# Side-chain recognition in a minibinder against a DUF3757 protein

The target was a DUF3757 domain-containing protein from Pseudomonas.

Target sequence: MTIKVLFAGMALLTVANIAHAEMATCPAVSSIKATPYTDPDLPPDFNQGFKYEAPGPGGQMWEGQSTATSETYLEPKYNLMLVSAEMIHGKILCSYGGTTQRENAEPVNNVSKPYVQLGLRFNNPKAATGTAWNETSCGNQGGAVSIDASQCTFEYQP

Starting binder sequence: MTPQEILAMGLEAYLIEKAKIEADLEREGRGNPAARKKYNRRMRKLESKLEPVIMYVDWEEMR

Predicted structure:
Amino acid sequence: MTIKVLFAGMALLTVANIAHAEMATCPAVSSIKATPYTDPDLPPDFNQGFKYEAPGPGGQMWEGQSTATSETYLEPKYNLMLVSAEMIHGKILCSYGGTTQRENAEPVNNVSKPYVQLGLRFNNPKAATGTAWNETSCGNQGGAVSIDASQCTFEYQP
Amino acid sequence: MTPQEILAMGLEAYLIEKAKIEADLEREGRGNPAARKKYNRRMRKLESKLEPVIMYVDWEEMR
Repeated sequence: MTIKVLFAGMALLTVANIAHAEMATCPAVSSIKATPYTDPDLPPDFNQGFKYEAPGPGGQMWEGQSTATSETYLEPKYNLMLVSAEMIHGKILCSYGGTTQRENAEPVNNVSKPYVQLGLRFNNPKAATGTAWNETSCGNQGGAVSIDASQCTFEYQP
Repeated sequence: MTPQEILAMGLEAYLIEKAKIEADLEREGRGNPAARKKYNRRMRKLESKLEPVIMYVDWEEMR
């Protein structure tokens, strides 16, 4: 066997790497990080909140926020879970609900059953591919039942 | 009505009522414990009216 055959094999691997769109899902809650943020456009009584980020495919970060909040929605008491995804305006919006939101309770915050809803956004997806997509919506848009992220897969171009 | 217009209306209403609450405290005296208690109660109620508007706008801007 000659050295020429080995180089041909490596060239084929290189071509395969540039030929495919890649598959992605909404980030796991455990991958989400929150950073304090002061909104300059809100009165002092309401200007404290959080920016949320998670590692996304292709080096793009998932991004979200919670405005006028004294603590992150990542606090264990909220029991945040993925409930839906939506392909809208050239982006994927992943929606996460706390226990109270997922139980469709009134939006009344208290220590034992706080109502929270977090959205994370990813720009420029290619196509929805998961089994639970109905056109541009995936999972339960009303947010009553959590879903597995693998049900709402999408393609992106690295 | 856009989410930004809704927020602007909510903020305007909040600031107008806050000014009234603060004027009442000034008139009744900041050193008056009953006046301070009334002020705190009214401010908490006022803030609770604006919070849902902020949450709604926050969500609509993500979409």

However plausible, the structures and binding effects reported here were computed, not measured.

## Design 1: M43R/M62N

Incorporating M43R/M62N was predicted to reduce affinity, so the starting binder remained the parent, the best design so far. On helix 2, M43 had made no lasting contact, whereas M62 had rested against target G64, L93 and G119–R121. The variant could not be placed reliably. Shortening M62 to a polar amide was the likelier cause, although the mutations were not separated.

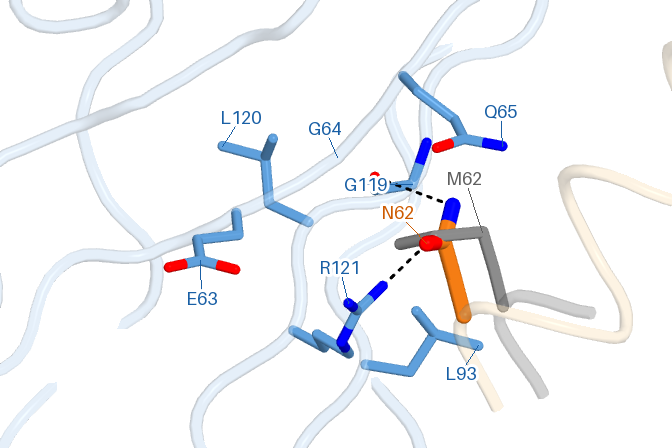
M62N near target G64, L93 and G119–R121, with the old side chain gray, the new one orange and target residues blue. Only one of the repeated predictions is pictured each time, with dashes for its possible hydrogen bonds; some don't hold up in repeat predictions, and the text doesn't count them.

## Design 2: Y14M/I54M/E61F

According to the model, Y14M/I54M/E61F likely diminished binding, and the parent was kept. Y14 on helix 1 had lain against target P43 and F46. On helix 2, I54 had touched target F46 and T67, and the E61 backbone had hydrogen-bonded to target R121. No dependable complex emerged, perhaps because two shaped side chains around target F46 had become flexible methionines.

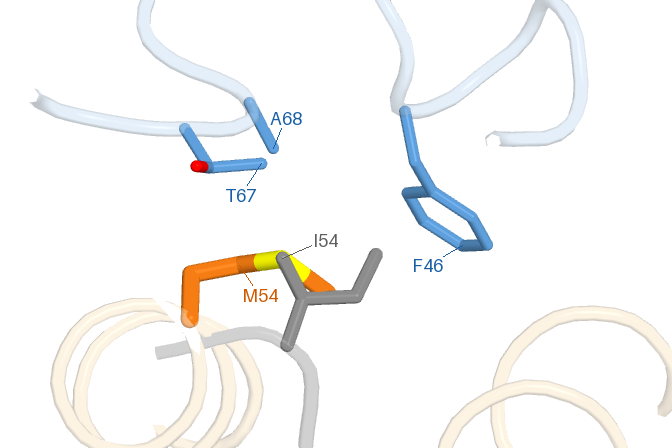
I54M beside target F46, T67 and A68.

## Design 3: L11M/L50N/E61K

Predicted affinity after L11M/L50N/E61K stood below that of the parent, and the mutations were dropped. Binder L11 and L50 had covered target P43 and F46, respectively, while E61 had bonded through its backbone. Asparagine may have been a poor partner for the phenyl ring, and lysine may have been repelled by target R121, but the variant's position was too uncertain to tell.

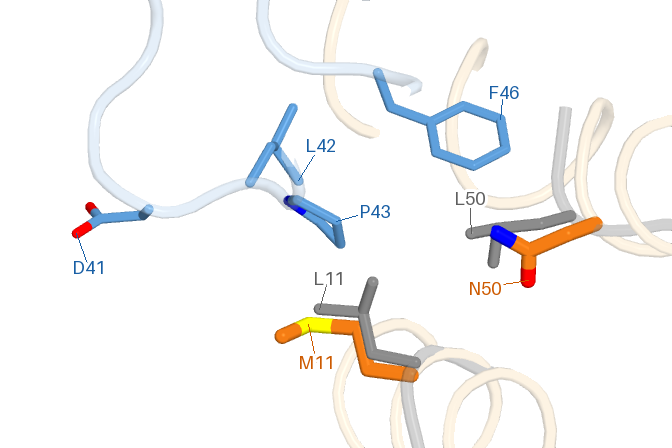
L11M and L50N laid onto the parent's pose, near target D41, L42, P43 and F46.

## Design 4: L11I

Predicted affinity for the L11I variant went up, and it became the parent. Leucine at this helix 1 position had touched target P43, whereas isoleucine reached both P43 and F46. Binder L7 also gained contact with target L42, and binder M55 with target Q117. Branching closer to the backbone apparently fitted this nonpolar loop better without adding bulk.

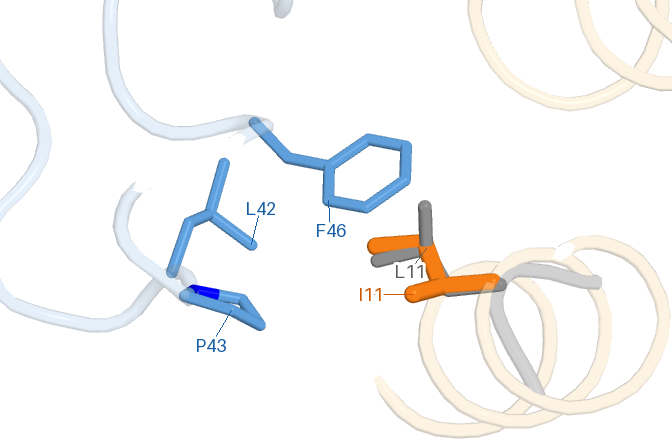
L11I near target L42, P43 and F46, with the old binder laid onto the new pose.

## Design 5: E51Y

Incorporating E51Y left predicted affinity about the same, and the parent was retained. E51 on helix 2 had only grazed target P114 and Y115. Tyrosine formed a hydrogen bond to the backbone of target Y115, while binder M62 lost its packing against target R121. The gain and loss may have offset each other.

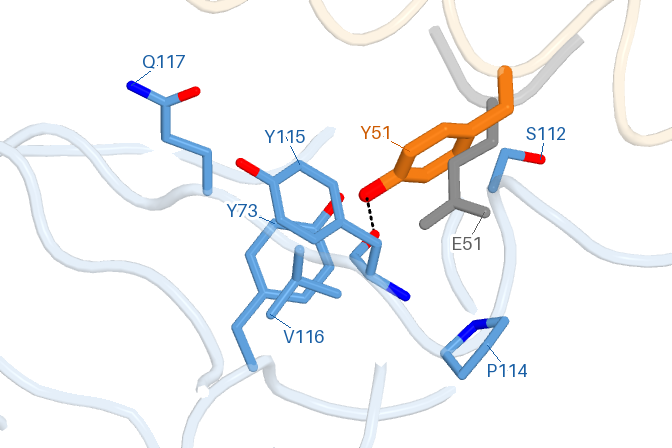
E51Y among target Y73, P114, Y115 and Q117.

## Design 6: M62R

The model indicated that M62R likely diminished binding greatly, so methionine stayed. Near the end of helix 2, it had nestled against target G64, L93, L120 and R121, with its backbone bonded to R121. The arginine variant had no well-defined binding mode. A positive charge was probably costly on this largely nonpolar patch of strand, especially beside a target arginine.

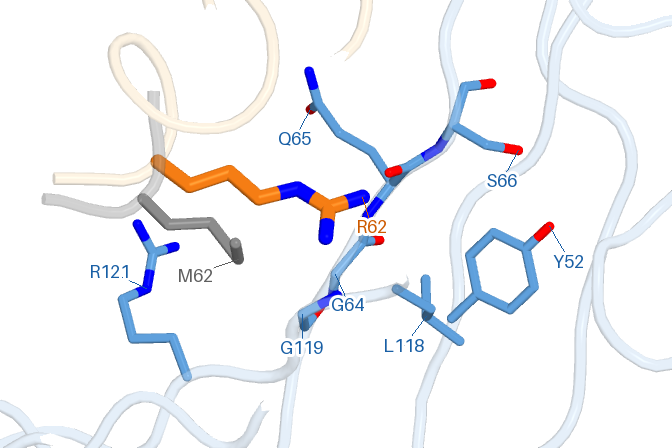
M62R laid onto the parent's pose, near target G64–S66, L118, G119 and R121.

## Design 7: M55H/D58E/M62L

Computed affinity after M55H/D58E/M62L stood above that of the parent, and all three helix 2 mutations were carried forward. H55 gave up methionine's contact with target Q117 and merely brushed T67, Y73 and R102. E58 kept a hydrogen bond to target T67 but lacked aspartate's bonds to Q65 and the T67 backbone. L62 preserved nonpolar cover, meeting target L93, G119 and R121. These contacts did not explain the gain, and no single mutation could be credited.

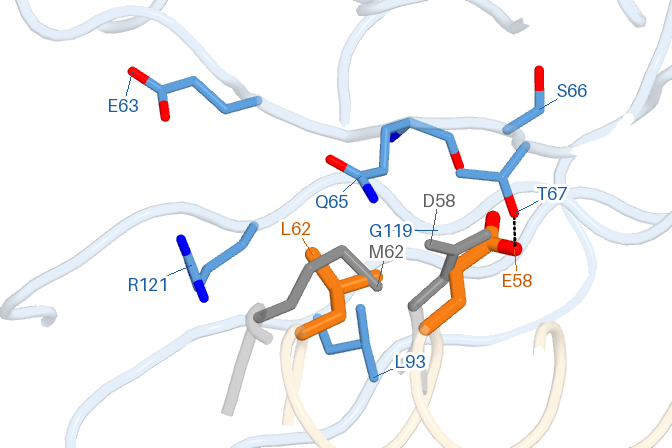
M62L and D58E against target Q65–T67, L93, G119 and R121.

## Design 8: E58N/R63L

Predicted affinity for the E58N/R63L variant went down sharply, and it was set aside. E58 had engaged target Q65–T67, and the binder's terminal R63 had formed a salt bridge with target E86 and a backbone hydrogen bond to K91. The binder now sat differently, with N58 making no stable contact and L63 skimming target K77 and T100. Removing two polar anchors together probably released this end of the binder.

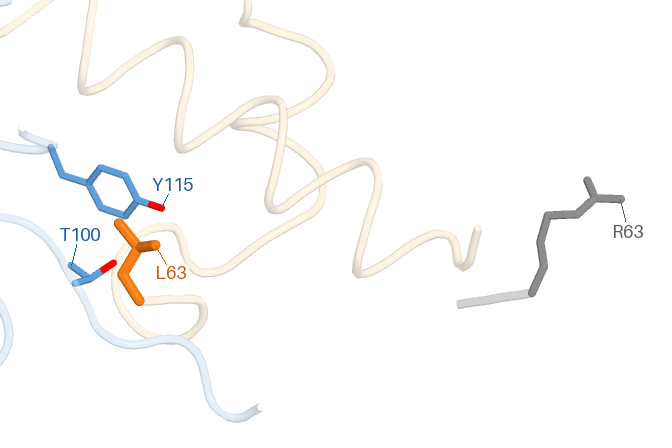
R63L near target T100 and Y115, with the old binder laid onto the new pose.

## Design 9: L50T

Incorporating L50T was predicted to boost affinity, and this variant became the parent. Like leucine, threonine at this helix 2 position leaned on target F46. Elsewhere, binder Y14 gained packing against target D45, and binder R63 against target L93. The smaller branched residue may have let the binder settle more closely while still offering the ring a methyl group.

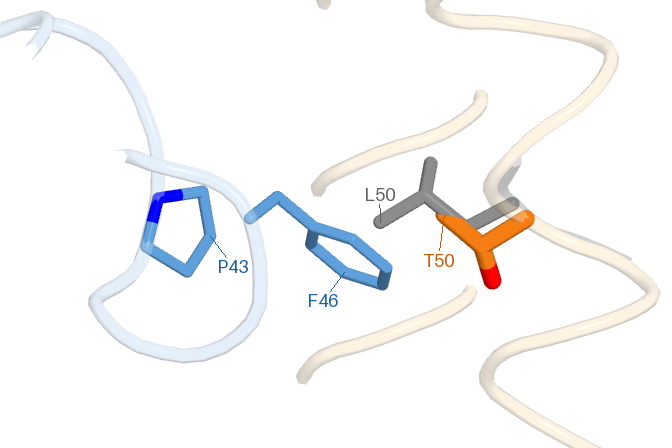
L50T beside target P43 and F46.

## Design 10: W59T/E61D

By the model's account, W59T/E61D likely weakened binding severely, and neither mutation was kept. W59 on helix 2 had spread across target L93, S95 and Q117–G119, while the E61 backbone had bonded to target R121. No trustworthy arrangement was found for the variant. Because aspartate could in principle make the same backbone bond, loss of the broad indole ring was the likelier explanation.

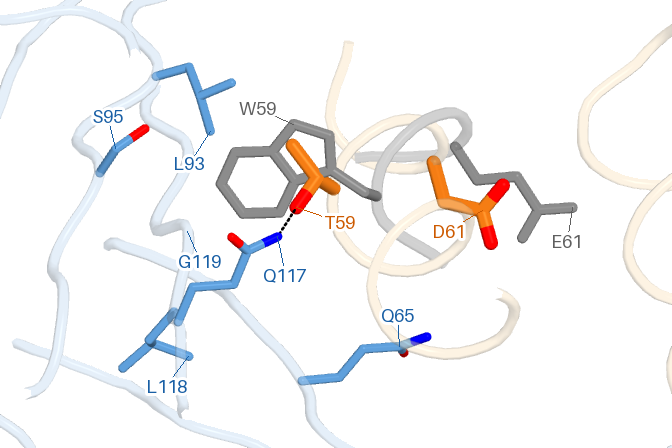
W59T and E61D near target Q65, L93, S95 and Q117–G119.

## Design 11: E47K/L62M

Modelled affinity after E47K/L62M stood above that of the parent, and both mutations were adopted. E47 on helix 2 had held a negative charge close to target D45; lysine made a salt bridge there and still touched F46. M62 reproduced leucine's contacts with target L93, G119 and R121, while binder L7 lost touch with target L42. The charge reversal offered the most plausible explanation, though it was not tested alone.

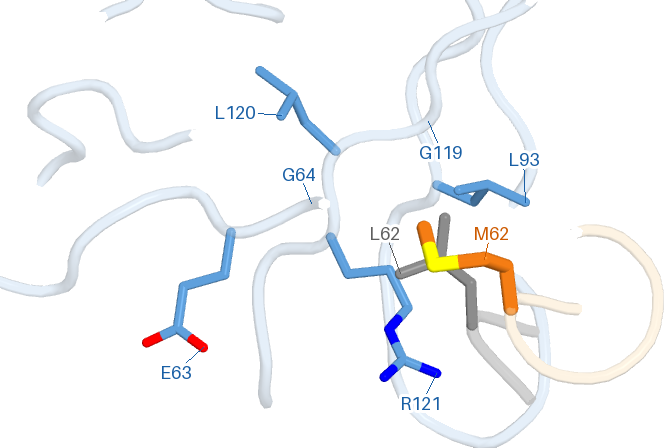
L62M among target E63, G64, L93 and G119–R121.

## Design 12: K18Y/H55Y/M62W

Predicted affinity for the K18Y/H55Y/M62W variant went down, leaving the parent in place. On helix 1, Y18 lost lysine's salt bridge with target D45. Y55 exchanged histidine's hydrogen bond to the target backbone at T67 for one at A68. W62 left target L93 for E63–Q65 and bonded to the G119 backbone, while binder E58 lost a hydrogen bond to target Q65. The new aromatic contacts apparently did not repay these losses.

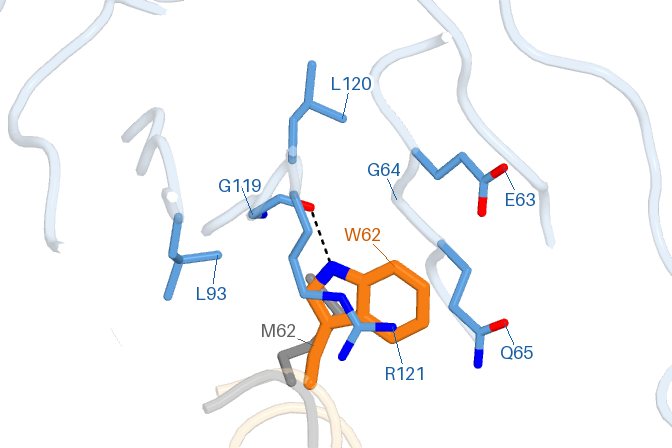
M62W among target E63–Q65, L93 and G119–R121.

## Design 13: I11L/K47N/T50W

Incorporating I11L/K47N/T50W was predicted to reduce affinity greatly, and the parent was kept. L11 touched target L42 as well as P43, and both N47 and W50 still met target F46, but the salt bridge to target D45 disappeared. That loss, the reversal of the favorable L11I mutation and the bulk of tryptophan could each have contributed.

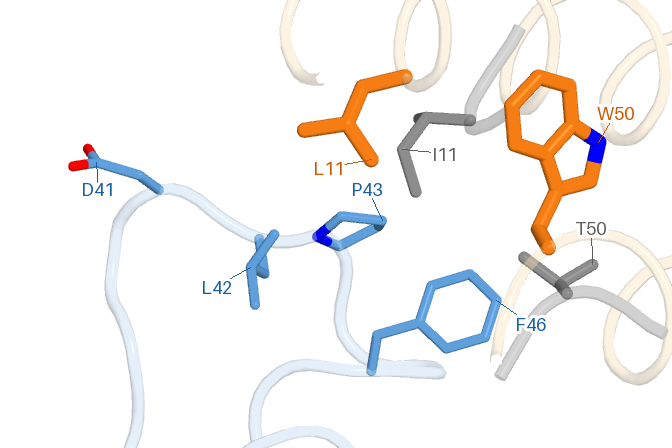
I11L and T50W beside target D41, L42, P43 and F46.

## Design 14: E58F/W59L/R63V

In the model, E58F/W59L/R63V likely diminished binding by a wide margin, and it was not carried forward. F58 lay against target L42, Q65 and T67 without glutamate's hydrogen bonds. L59 retained only target Q117 from tryptophan's footprint. V63 still touched target I88 and L93 but could not pair with E86. Added nonpolar contact with target L42 seemed a poor substitute for the indole and the polar bonds.

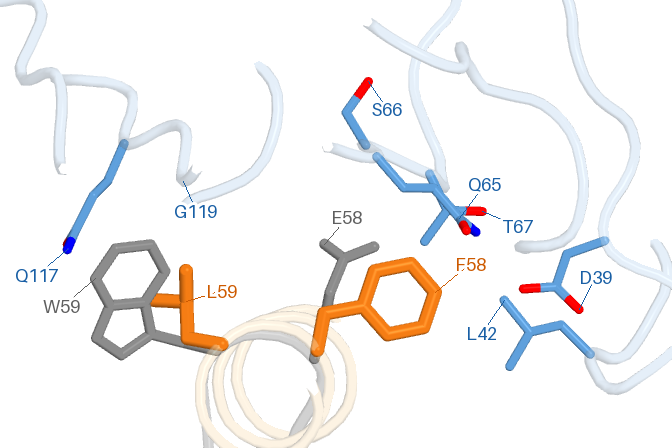
E58F and W59L near target L42, Q65–T67, Q117 and G119.

## Design 15: I54A

Predicted affinity after I54A stood far below that of the parent, so isoleucine stayed. From helix 2, it had bridged target F46, T67 and A68. Alanine made no persistent contact, and the binder adopted a different orientation. This single mutation suggested that nonpolar bulk between the target's loop and strand helped seat the whole binder.

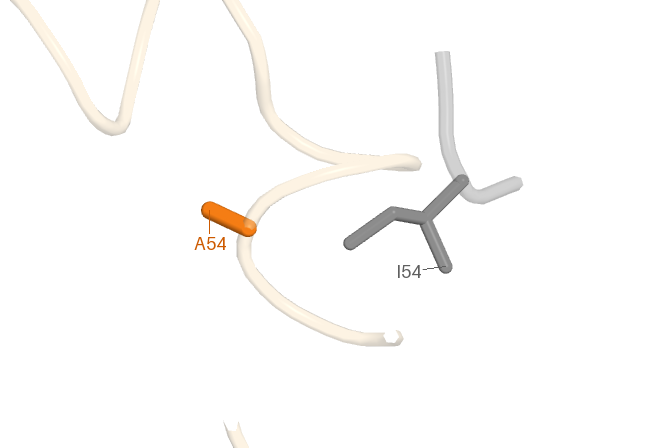
I54A, with the old binder laid onto the new pose.

## Design 16: W59T

Predicted affinity for the W59T variant fell steeply, and tryptophan was retained. Threonine held none of the indole's contacts with target L93, S95 and Q117–G119. The binder shifted, and its Y14, I54 and E58 lost interactions with target P43, T67 and Q65, respectively. Tryptophan thus appeared to support the wider interface, and its loss could have sufficed to explain design 10.

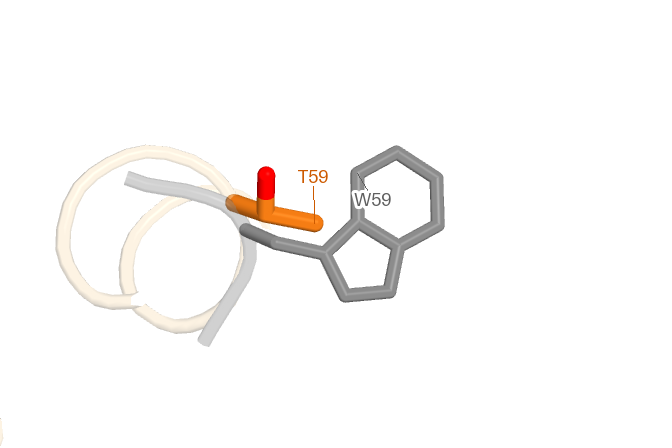
W59T, with the parent superimposed on the variant's pose.

## Design 17: E51Y/H55M/E58M

Incorporating E51Y/H55M/E58M lowered predicted affinity, and the parent stood. Y51 touched target A68 where glutamate had touched F46. M55 lost histidine's hydrogen bond to the target T67 backbone, and M58 rested on target Q65 without glutamate's bonds to Q65 and T67. Binder I54 also traded target T67 for L42. Since E51Y alone had been roughly neutral in an earlier parent, the missing hydrogen bonds were the likelier cause.

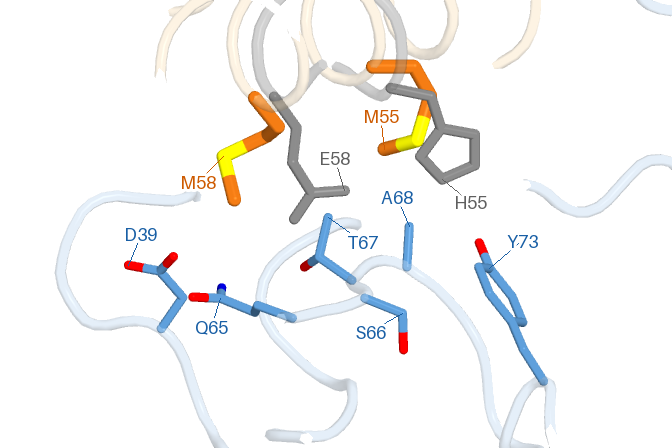
E58M and H55M near target Q65–A68 and Y73.

## Design 18: K47Y

The model suggested that K47Y likely diminished binding, so lysine was kept. Tyrosine maintained contact with target F46 and added a hydrogen bond to the A68 backbone, but gave up the salt bridge with D45. Binder E51 also lost contact with target F46. A charge pair seemed worth more here than a neutral hydrogen bond.

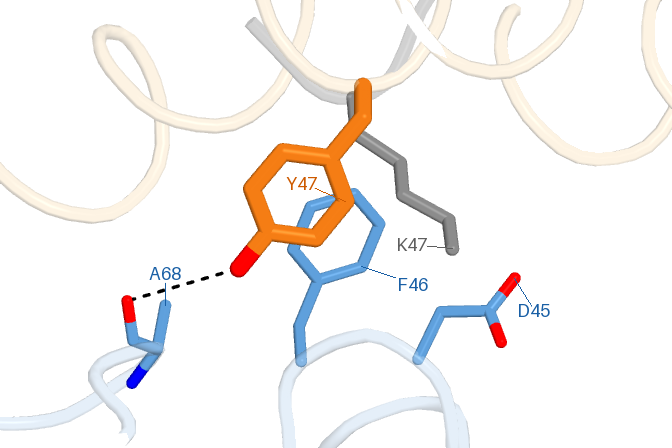
K47Y beside target D45, F46 and A68.

## Design 19: K47R/I54E

Computed affinity after K47R/I54E stood far below that of the parent, and both mutations were discarded. The binder lay in a different position. R47 still touched target F46 but bonded to the D45 backbone instead of forming a salt bridge, and E54 held none of isoleucine's contacts with target F46, T67 and A68. Given the similar result with I54A, losing the nonpolar side chain probably mattered most, although arginine's effect was not isolated.

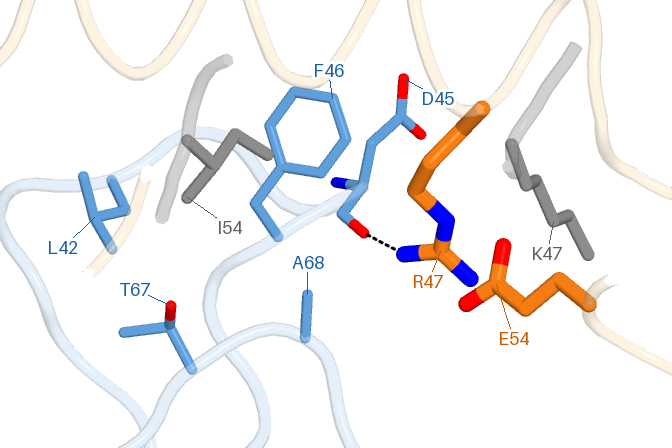
K47R and I54E near target L42, D45, F46, T67 and A68.

## The best design

Design 11 was the best of the series, differing from the start by L11I/E47K/L50T/M55H/D58E. Its predicted binding was far better than that of the starting binder, and its interface was modelled with confidence.

Final binder sequence: MTPQEILAMGIEAYLIEKAKIEADLEREGRGNPAARKKYNRRMRKLKSKTEPVIHYVEWEEMR

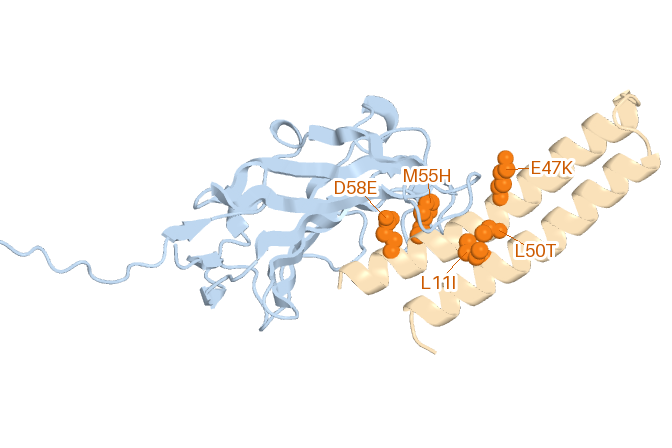
The whole final complex, with the target pale blue, the binder pale orange and side chains that differ from the start as orange spheres.

## What the target wants from a binder

The predictions favored three nonpolar anchors on helix 2: isoleucine at 54 between target F46 and T67, tryptophan at 59 across target L93, S95 and Q117–G119, and methionine or leucine at 62 beside target L93 and R121. At the target's P43–F46 loop, they preferred compact residues branched near the backbone, binder I11 and T50, which sat alongside Y14.

Around these anchors, the favored design matched charges and hydrogen bonds. Binder K18 and K47 paired with target D45, and binder R63 with target E86. Binder E58 bonded to target Q65 and T67, and binder H55 to the target T67 backbone. Of these polar positions, only 47 was varied alone, so the other preferences were less certain.

The predictions argued most clearly against shrinking binder residue 54 or 59 and against arginine at 62. Designs with an acid at 47 or 54, tryptophan at 50 or 62, or nonpolar residues at 58 or 63 also fared worse, though always in comparisons involving other mutations. New contacts generally did not compensate for a lost anchor or salt bridge.